A tryptophan just short of the C-terminus is the most distinctive residue of this binding site, on a DUF2384 domain-containing protein from an unclassified Arthrobacter. It belongs to a largely helical surface, and the binder is an antibody Fv. Every structure and binding effect described here comes from computational prediction, not from measurement.

Target sequence: MTGRSANALLEKCGLFYDTDGLMSWLGLPYREIQERREARAILGCPTAEGDFIYPVWQFQDNGELLPGLSSILTVLSSGIDDSWTWALWLQTAVPGELNGRTVTEWLRDGGDVGPVLQLAANDAAGWAT

Starting Fv: VH: QVQLVQSGAEVKKPGSSVKVSCKASGGRMIFFTFSWVRQAPGQGLEWMGGIAGIDDETNYAQKFQGRVTITADESTSTAYMELSSLRSEDTAVYYCARGLPVKDFGAMAVWGKGTTVTVSS VL: QSVLTQPPSVSAAPGQKVTISCSGSSSNIGSYGVSWYQQLPGTAPKLLIYDNNKRPSGIPDRFSGSKSGTSATLGITGLQTGDEADYYCGTLESGTVLVAVFGGGTKLTVL

Predicted complex (target, then binder):
């Protein structure tokens, strides 16, 4: 991640746990956090220092992930292997199919994952170069 | 799959302006950067400037600062470049190019076919 | 004059290997990823390499890239007559604002 887009991306993606904070909140060791991130079972975004930060919005109050997140991340990964792109995608409003909500808002409100997976496939196809 | 379709060739007089459009398919503009690169006859590539879709922030090469304006319209998936106070030296092919998703201007993965602008009296 | 220096031309026979150099500074190649573009006669540039050594989908592995310090290199093996083109390196340049820059280009002739 370089220069000018980083500030806008951070503002759009909201709040983050650092790794220690996430470990403490979920009661999980570092290795488990790492394994979940690598399996796309949670979303972690790299910092310039080589550490990872984790968007707060991917978790429900009880520590469970938003419904369908892992499936969505897997579809997005077919287009590009870049977790900041995935975070932006999840936080971008969708005027038609999601009535102006972000994917995150849609899923948190109990919205159907099917249309989200289709949007993910379509955008991932456009990202593949 | 992904295409950048540019507006047609232009013939302009010195002192006038030109505005070239670039309609993008294959993804929402917010995920990309868009650059404008020109190439005068027999010359190399020259980056003019670009716009980040995420926040519409623009960066311009010093040579063009004050004469170039780059904009984007997400609702029509179209980027624009306007060059003012045209001179004969501005005769060139003008390309639009799309960056990699959520990346800077460092790599231009998809290119339009170019728009020839001829400036003559 | 371009801030990124490339040889004006290189040549080699079909089947051979060629390298094209790109020399810059700490404010560009030394700090940012390098990309390489192929421009066939009468066509738009096409991305061959990004982030120093990565290939976009559809680019054969006979095209390769590397970076050392403030210099980058494009390698092409198994040369074909269809590889005859102009080749440009590109990267970012730090300054008052961040901008993109290209090398002056290298004409590859396949003899």
């Amino acid at each position: 991640m370089t220069g000018r887009s980083a500030n806008a991306l951070l503002e759009k993606c909201g709040l983050f746990y650092d790794t220690d904070g996430l470990m403490s909140w979920l009661g999980l060791p570092y290795r488990e956090i790492q394994e979940r991130r690598e399996a796309r079972a949670i979303l972690g975004c790299p910092t310039a220092e080589g550490d990872f930060i984790y968007p707060v919005w991917q978790f429900q109050d009880n520590g469970e992930l938003l419904p369908g997140l892992s499936s969505i991340l897997t579809v997005l990964s077919s287009g590009i292997d870049d977790s900041w792109t995935w975070a932006l995608w999840l936080q971008t409003a969708v005027p038609g199919e999601l009535n102006g909500r972000t994917v995150t808002e849609w899923l948190r409100d109990g919205g159907d994952v099917g249309p989200v997976l289709q949007l993910a496939a379509n955008d991932a196809a456009g990202w593949a170069t | 799959q992904v295409q950048l379709v540019q507006s047609g060739a232009e013939v302009k007089k010195p002192g006038s302006s030109v505005k070239v459009s670039c309609k993008a398919s294959g993804g929402r503009m917010i995920f990309f950067t868009f650059s404008w690169v020109r190439q005068a006859p027999g010359q190399g590539l020259e980056w003019m400037g670009g716009i980040a879709g995420i926040d519409d922030e623009t960066n311009y090469a010093q040579k063009f600062q004050g004469r170039v304006t780059i904009t984007a319209d997400e609702s029509t998936s179209t980027a624009y470049m306007e060059l003012s106070s045209l001179r004969s030296e501005d005769t060139a092919v003008y390309y639009c190019a799309r960056g990699l998703p959520v990346k800077d201007f460092g790599a231009m993965a998809v290119w339009g076919k170019g728009t020839t602008v001829t400036v003559s009296s | 004059q371009s801030v990124l220096t490339q040889p004006p031309s290189v040549s080699a026979a079909p089947g051979q290997k060629v390298t094209i150099s790109c020399s810059g500074s700490s404010s560009n190649i030394g700090s940012y990823g390098v990309s390489w573009y192929q421009q066939l006669p009468g066509t738009a540039p096409k991305l061959l390499i990004y982030d120093n050594n990565k290939r976009p989908s559809g680019i054969p592995d006979r095209f390769s890239g590397s970076k050392s310090g403030t210099s980058a290199t494009l390698g092409i093996t198994g040369l074909q007559t269809g590889d005859e083109a102009d080749y440009y390196c590109g990267t970012l340049e730090s300054g008052t604002v961040l901008v993109a820059v290209f090398g002056g280009g290298t004409k590859l002739t396949v003899l």

Antibody residues carry H: for the heavy chain or L: for the light, while target residues, such as that tryptophan, Trp127, have no prefix. Numbering runs sequentially along each chain and follows no antibody scheme.

At the start, H:Phe31, H:Phe32 and H:Pro101 gather around Trp127. H:Val102 rests against Leu9 and Thr85, H:Ile54 meets Ala8, Leu9, Lys12 and Leu88, and H:Arg28 forms a salt bridge with Asp123. Each trial mutates the best design so far, the incumbent.

What does H:Pro101Tyr do in CDR-H3?

Prediction: It comes out ahead and becomes the incumbent. Proline lies against Ile80 and Trp127, whereas the longer tyrosine keeps Ile80 and trades Trp127 for Asp82. H:Phe31 picks up Thr92 and H:Leu100 picks up Ile80, though H:Asn59 loses its hydrogen bond to Arg4. The added packing may outweigh that loss.

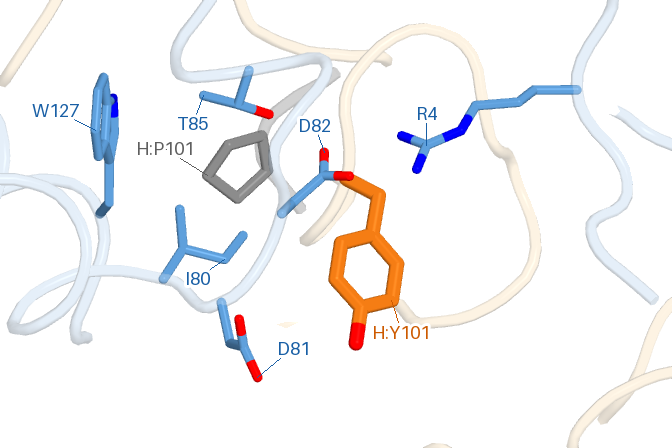
H:Pro101Tyr, with the old side chain in gray, the new one in orange, and target residues including Ile80, Asp82 and Trp127 in blue. These views use one predicted model apiece and draw its polar contacts as dashes; the text goes by what most predictions agree on, which may be fewer bonds.

How does L:Gly33Tyr fare in CDR-L1?

Prediction: The mutation is predicted to be beneficial and is carried forward. Glycine has no lasting contact with the target, while tyrosine reaches Thr2. H:Val2 loses touch with Gly126. A large ring where there was no side chain plausibly extends the interface toward the target's N-terminus.

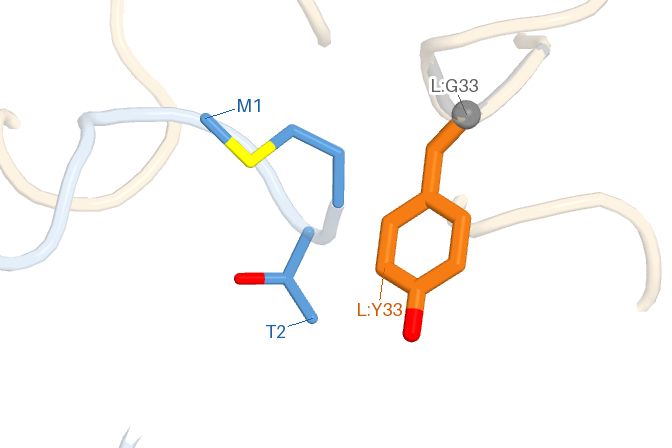
L:Gly33Tyr beside Met1 and Thr2, with the old binder superimposed on the new pose.

What follows from H:Ala109Asp in CDR-H3?

Prediction: The predicted effect is strongly negative, so the incumbent stays. Alanine makes no consistent contact, and aspartate only grazes Trp127 and Thr129. The binder shifts, gaining some packing but losing the incumbent's H:Asp55 salt bridge with Lys12, H:Leu100 contact with Trp127 and H:Tyr101 backbone hydrogen bond to Arg4. A charge with no evident partner may unsettle the base of the loop.

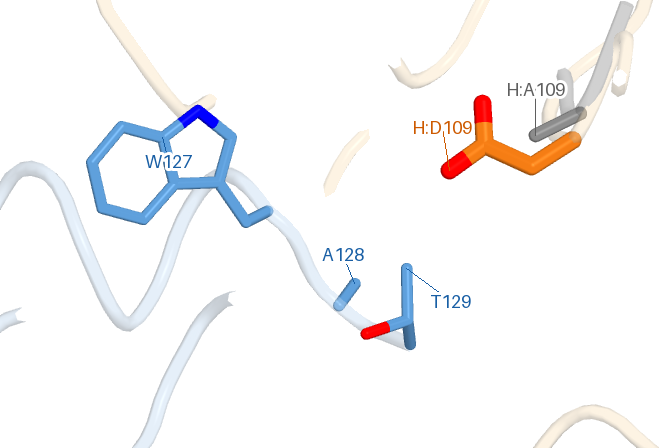
H:Ala109Asp with Trp127, Ala128 and Thr129.

And H:Ile30His, in CDR-H1?

Prediction: It comes out far behind and is dropped. Both side chains touch Thr92, so the local contacts do not explain the gap. The same interactions with Lys12, Trp127 and Arg4 disappear as in the previous trial, suggesting that replacing a branched hydrocarbon with a polar ring disturbs the wider fit.

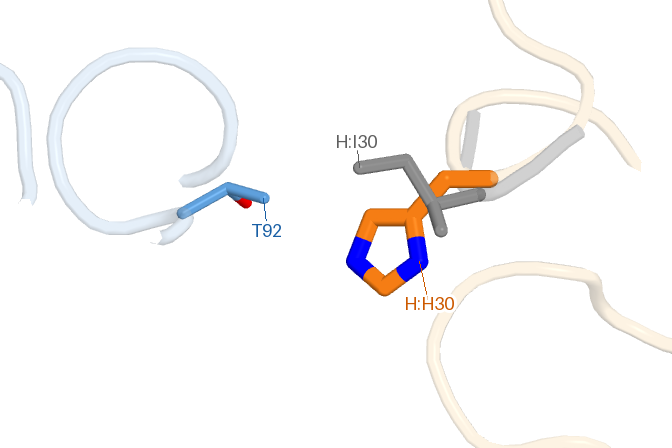
H:Ile30His next to Thr92.

What happens with H:Phe31Leu/H:Tyr101Pro/H:Val102Leu, spanning CDR-H1 and CDR-H3?

Prediction: The combination comes out ahead, and all three mutations enter the incumbent. The pose moves, and H:Leu31 keeps the contact with Trp127 while exchanging Trp89 for Leu88. H:Tyr101, which by now sits against Arg4, Leu9, Lys12 and Leu88, gives way to a proline that meets Ile80, Thr85 and Trp127. H:Leu102 retains valine's partners, Trp84 and Thr85, and adds Leu9.

Backbone hydrogen bonds to Arg4 and the salt bridge to Lys12 are lost. A better nonpolar fit may compensate, but this trial alone cannot credit any one mutation.

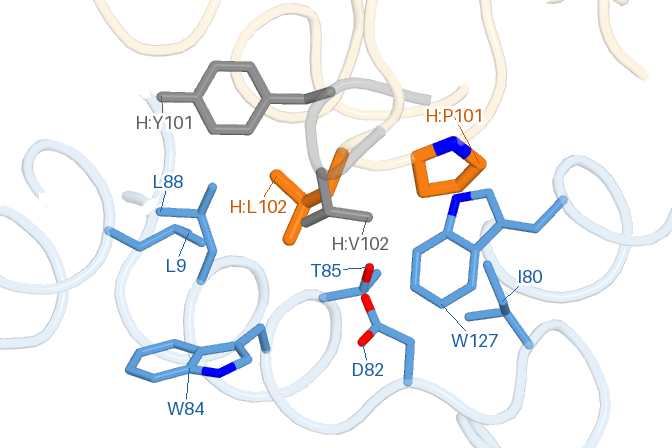
H:Val102Leu and H:Tyr101Pro among target residues including Leu9, Ile80, Trp84, Thr85 and Trp127.

What does H:Pro101Tyr do in this background?

Prediction: It is predicted to be strongly deleterious, and proline stays. Tyrosine leaves Ile80, Thr85 and Trp127 for Arg4 and Leu88, the binder repositions, and H:Ile54 loses Leu9. The same mutation was favorable in the first trial, so its value seems to depend on its surroundings. With the new leucines present, compact proline may simply fit better.

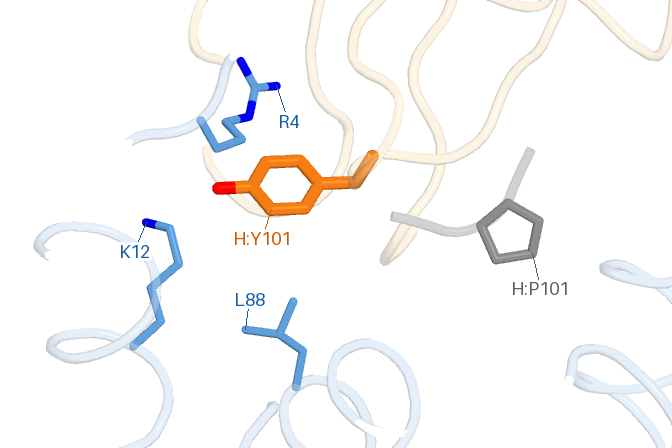
H:Pro101Tyr with Arg4, Lys12 and Leu88, the old binder overlaid on the new pose.

How does H:Leu102Val, a reversion in CDR-H3, compare?

Prediction: It comes out behind, so leucine is kept. Both residues touch Leu9, Trp84 and Thr85, but leucine's extra carbon may fill this mostly nonpolar patch more snugly. The valine variant also loses a salt bridge between H:Glu57 and Arg4, despite new packing against Trp89 and Arg4. This single change supports a contribution from H:Leu102 to the earlier triple mutation.

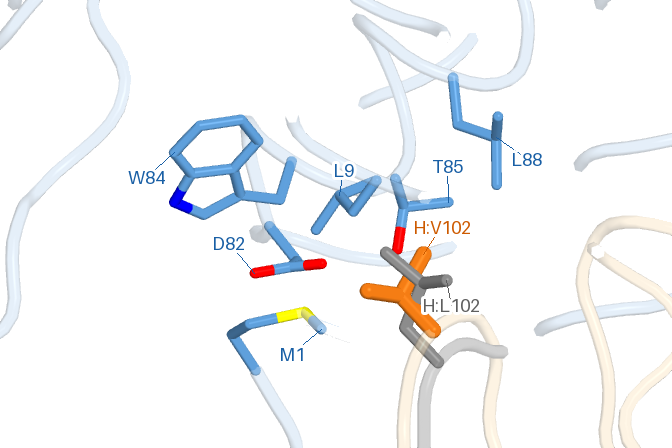
H:Leu102Val with target residues including Leu9, Trp84 and Thr85.

What is the effect of H:Asp104Thr, further along CDR-H3?

Prediction: The predicted effect is negative, and aspartate remains. Threonine settles against Met1, which aspartate only brushes. Meanwhile Arg4 switches its salt bridge from H:Glu57 to H:Asp55, and H:Glu57 hydrogen-bonds to Thr2. Removing a charge may rearrange this polar network at a cost that the extra packing does not repay.

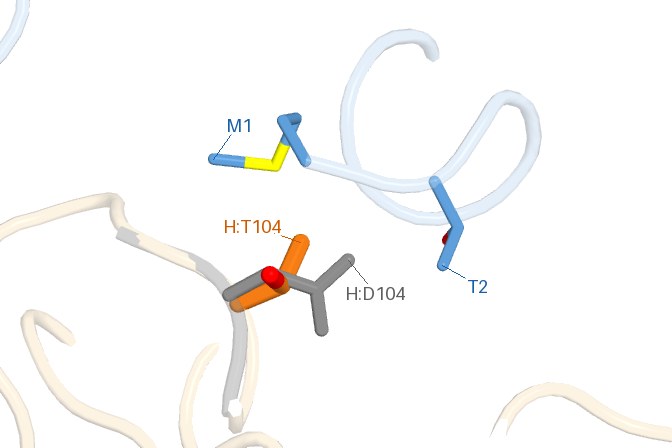
H:Asp104Thr near Met1 and Thr2.

Where does H:Phe32Arg, in CDR-H1, leave the design?

Prediction: It falls far behind the incumbent and is discarded. Phenylalanine leans on Trp127, but the arginine variant cannot be placed reliably on the target, so its contacts are unknown. A flexible, charged side chain is probably a poor substitute for an aromatic ring at this spot.

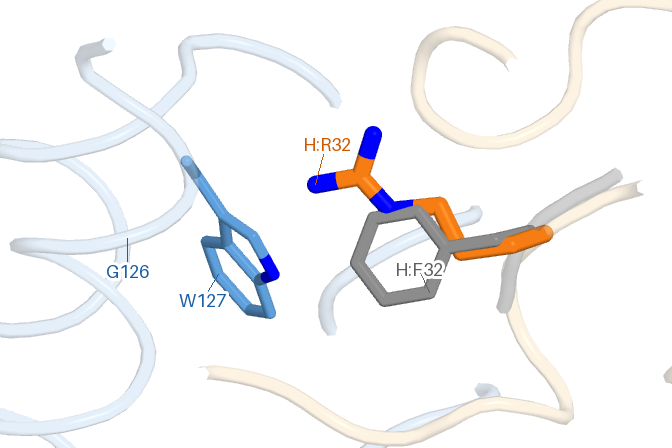
H:Phe32Arg with Gly126 and Trp127.

What about L:Pro56Phe in CDR-L2?

Prediction: It is predicted to be roughly neutral, and the incumbent stands. Proline rests on Thr129, while phenylalanine only skims Ala128 and Thr129. Neighboring L:Ser57 gains packing against Thr129, which may even out the exchange.

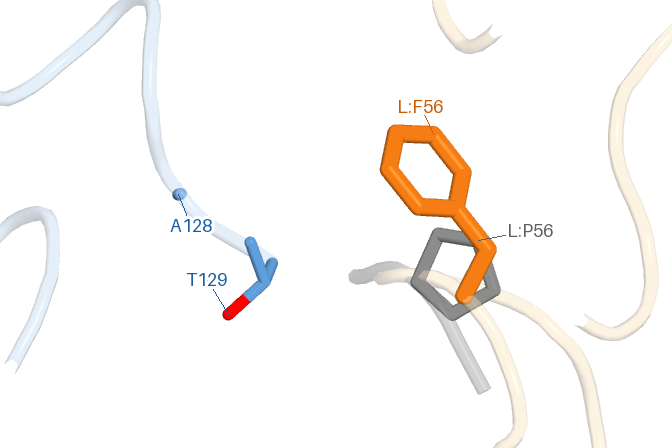
L:Pro56Phe beside Ala128 and Thr129.

How does the design respond to H:Arg98Pro at the start of CDR-H3?

Prediction: The mutation is predicted to be deleterious and is not kept. Arginine donates a hydrogen bond to the backbone of Gly126. Proline cannot do so and holds no stable contact of its own. H:Gln1 and H:Val2 form new backbone hydrogen bonds with Ala125 and Gly126, respectively, but these apparently do not make up the difference.

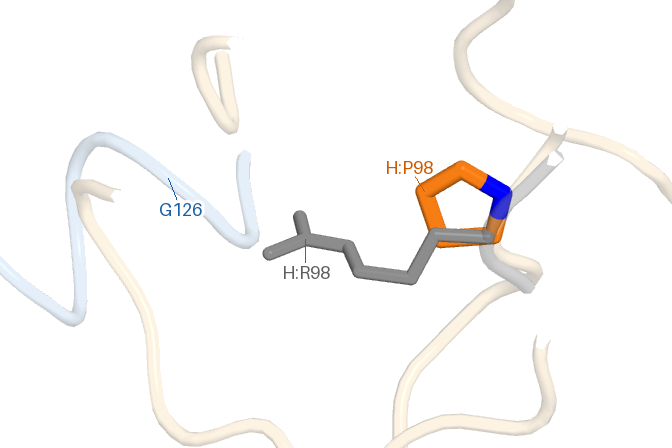
H:Arg98Pro next to Gly126.

What comes of H:Leu100Ser/H:Lys103Trp/H:Ala109Ile, all in CDR-H3?

Prediction: The set comes out far behind, leaving the incumbent in place. H:Ser100 and H:Ile109 lose the faint contacts their predecessors make at the target's C-terminal end. H:Trp103 spreads across Arg4, Ala8 and Leu9, where lysine hardly reaches Met1. The pose changes, separating H:Arg28 from Thr92, H:Ile30 from Lys12 and H:Ile54 from Ala8. The bulky ring may displace other loops, though its role is not isolated.

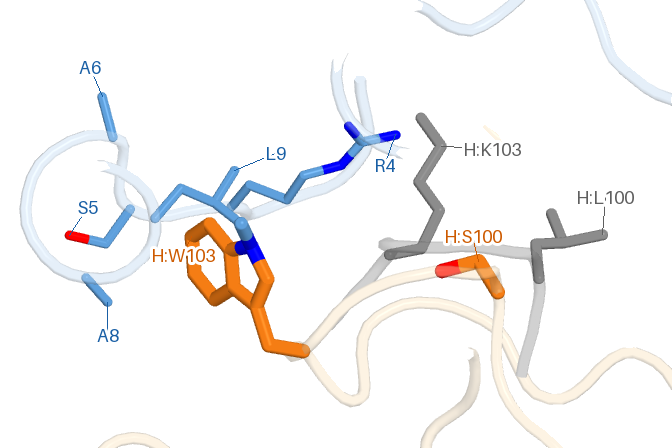
H:Lys103Trp and H:Leu100Ser with target residues including Arg4, Ala8 and Leu9, the old binder superimposed on the new pose.

How does H:Asp55Leu/H:Leu100Met/H:Asp104Glu fare across CDR-H2 and CDR-H3?

Prediction: The predicted effect is strongly negative, and none is retained. Each position goes from a glancing contact to a closer one: H:Leu55 with Arg4 and Leu88, H:Met100 with Ile80 and Trp127, and H:Glu104 with Gly3 and Arg4. Yet the binder moves, and H:Val2, H:Arg28 and H:Ile30 lose Gly126, Thr92 and Lys12, respectively. Local gains seem to come at the expense of the overall fit.

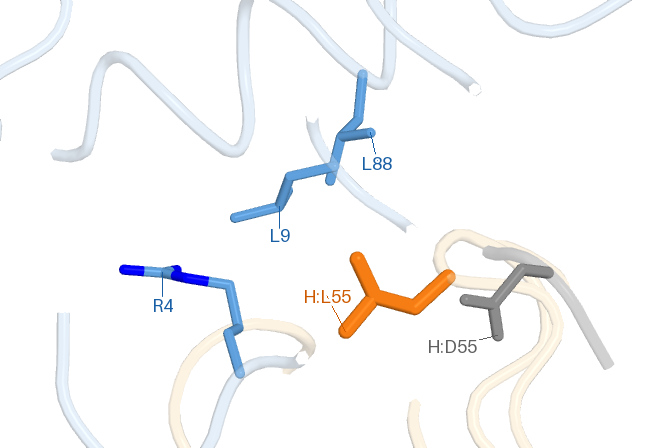
H:Asp55Leu with Arg4, Leu9 and Leu88, the old binder overlaid on the new pose.

What does H:Leu31Gly/H:Phe32Leu/H:Leu102Ile do in CDR-H1 and CDR-H3?

Prediction: It is predicted to be strongly deleterious and is set aside. In the incumbent these positions cover Leu9, Trp84, Thr85, Leu88 and Trp127, but the variant yields no trustworthy pose for comparison. Deleting one side chain, removing a ring and moving a branch point probably erodes the nonpolar fit, with no way to apportion the blame.

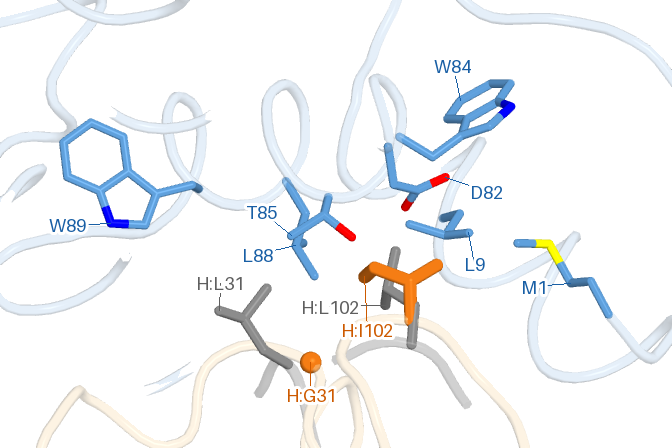
H:Leu102Ile and H:Leu31Gly with target residues including Leu9, Trp84, Thr85 and Leu88.

The best design overall is the one from the fifth trial, which comes out far ahead of the start in the prediction and has a confidently modelled interface. Its net mutations are H:Phe31Leu/H:Val102Leu/L:Gly33Tyr, with H:Pro101 restored.

Final Fv: VH: QVQLVQSGAEVKKPGSSVKVSCKASGGRMILFTFSWVRQAPGQGLEWMGGIAGIDDETNYAQKFQGRVTITADESTSTAYMELSSLRSEDTAVYYCARGLPLKDFGAMAVWGKGTTVTVSS VL: QSVLTQPPSVSAAPGQKVTISCSGSSSNIGSYYVSWYQQLPGTAPKLLIYDNNKRPSGIPDRFSGSKSGTSATLGITGLQTGDEADYYCGTLESGTVLVAVFGGGTKLTVL

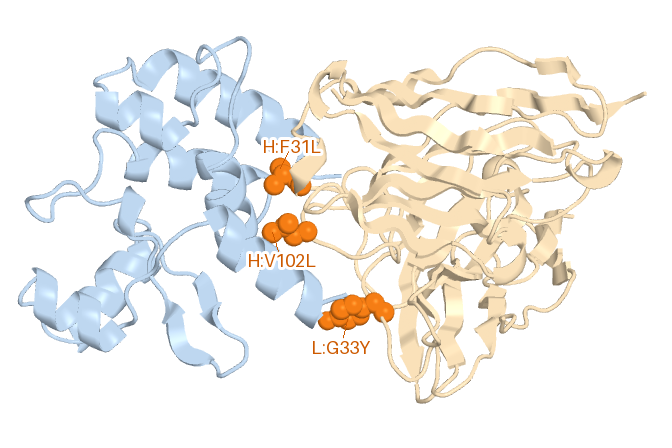
The final complex, with the target in pale blue, the binder in pale orange and side chains that differ from the start as orange spheres.

For this target, the predictions favor a closely fitted nonpolar center. Trp127 is met by leucine at H:31, an aromatic ring at H:32 and, in this setting, proline at H:101. Leucine suits H:102 better than valine against Leu9, Trp84 and Thr85, while the branched H:Ile30 and H:Ile54 cover Lys12 and Leu88. Tyrosine is favored over glycine at L:33, although its Thr2 contact is not evident in the final model.

Around that center, the favored design keeps specific polar partners: H:Arg98 with the Gly126 backbone, H:Arg28 with Asp123, H:Glu57 with Arg4, and the L:Ser57 backbone with that of Thr129. Of these, only H:Arg98 is tested directly. Aspartate is also preferred to threonine at H:104.

The predictions argue against arginine at H:32, aspartate at H:109, histidine at H:30 and proline at H:98. They also disfavor combinations that strip side-chain bulk from around Trp127, or that add contacts near Arg4 while pulling CDR-H1 away from Thr92 and Lys12.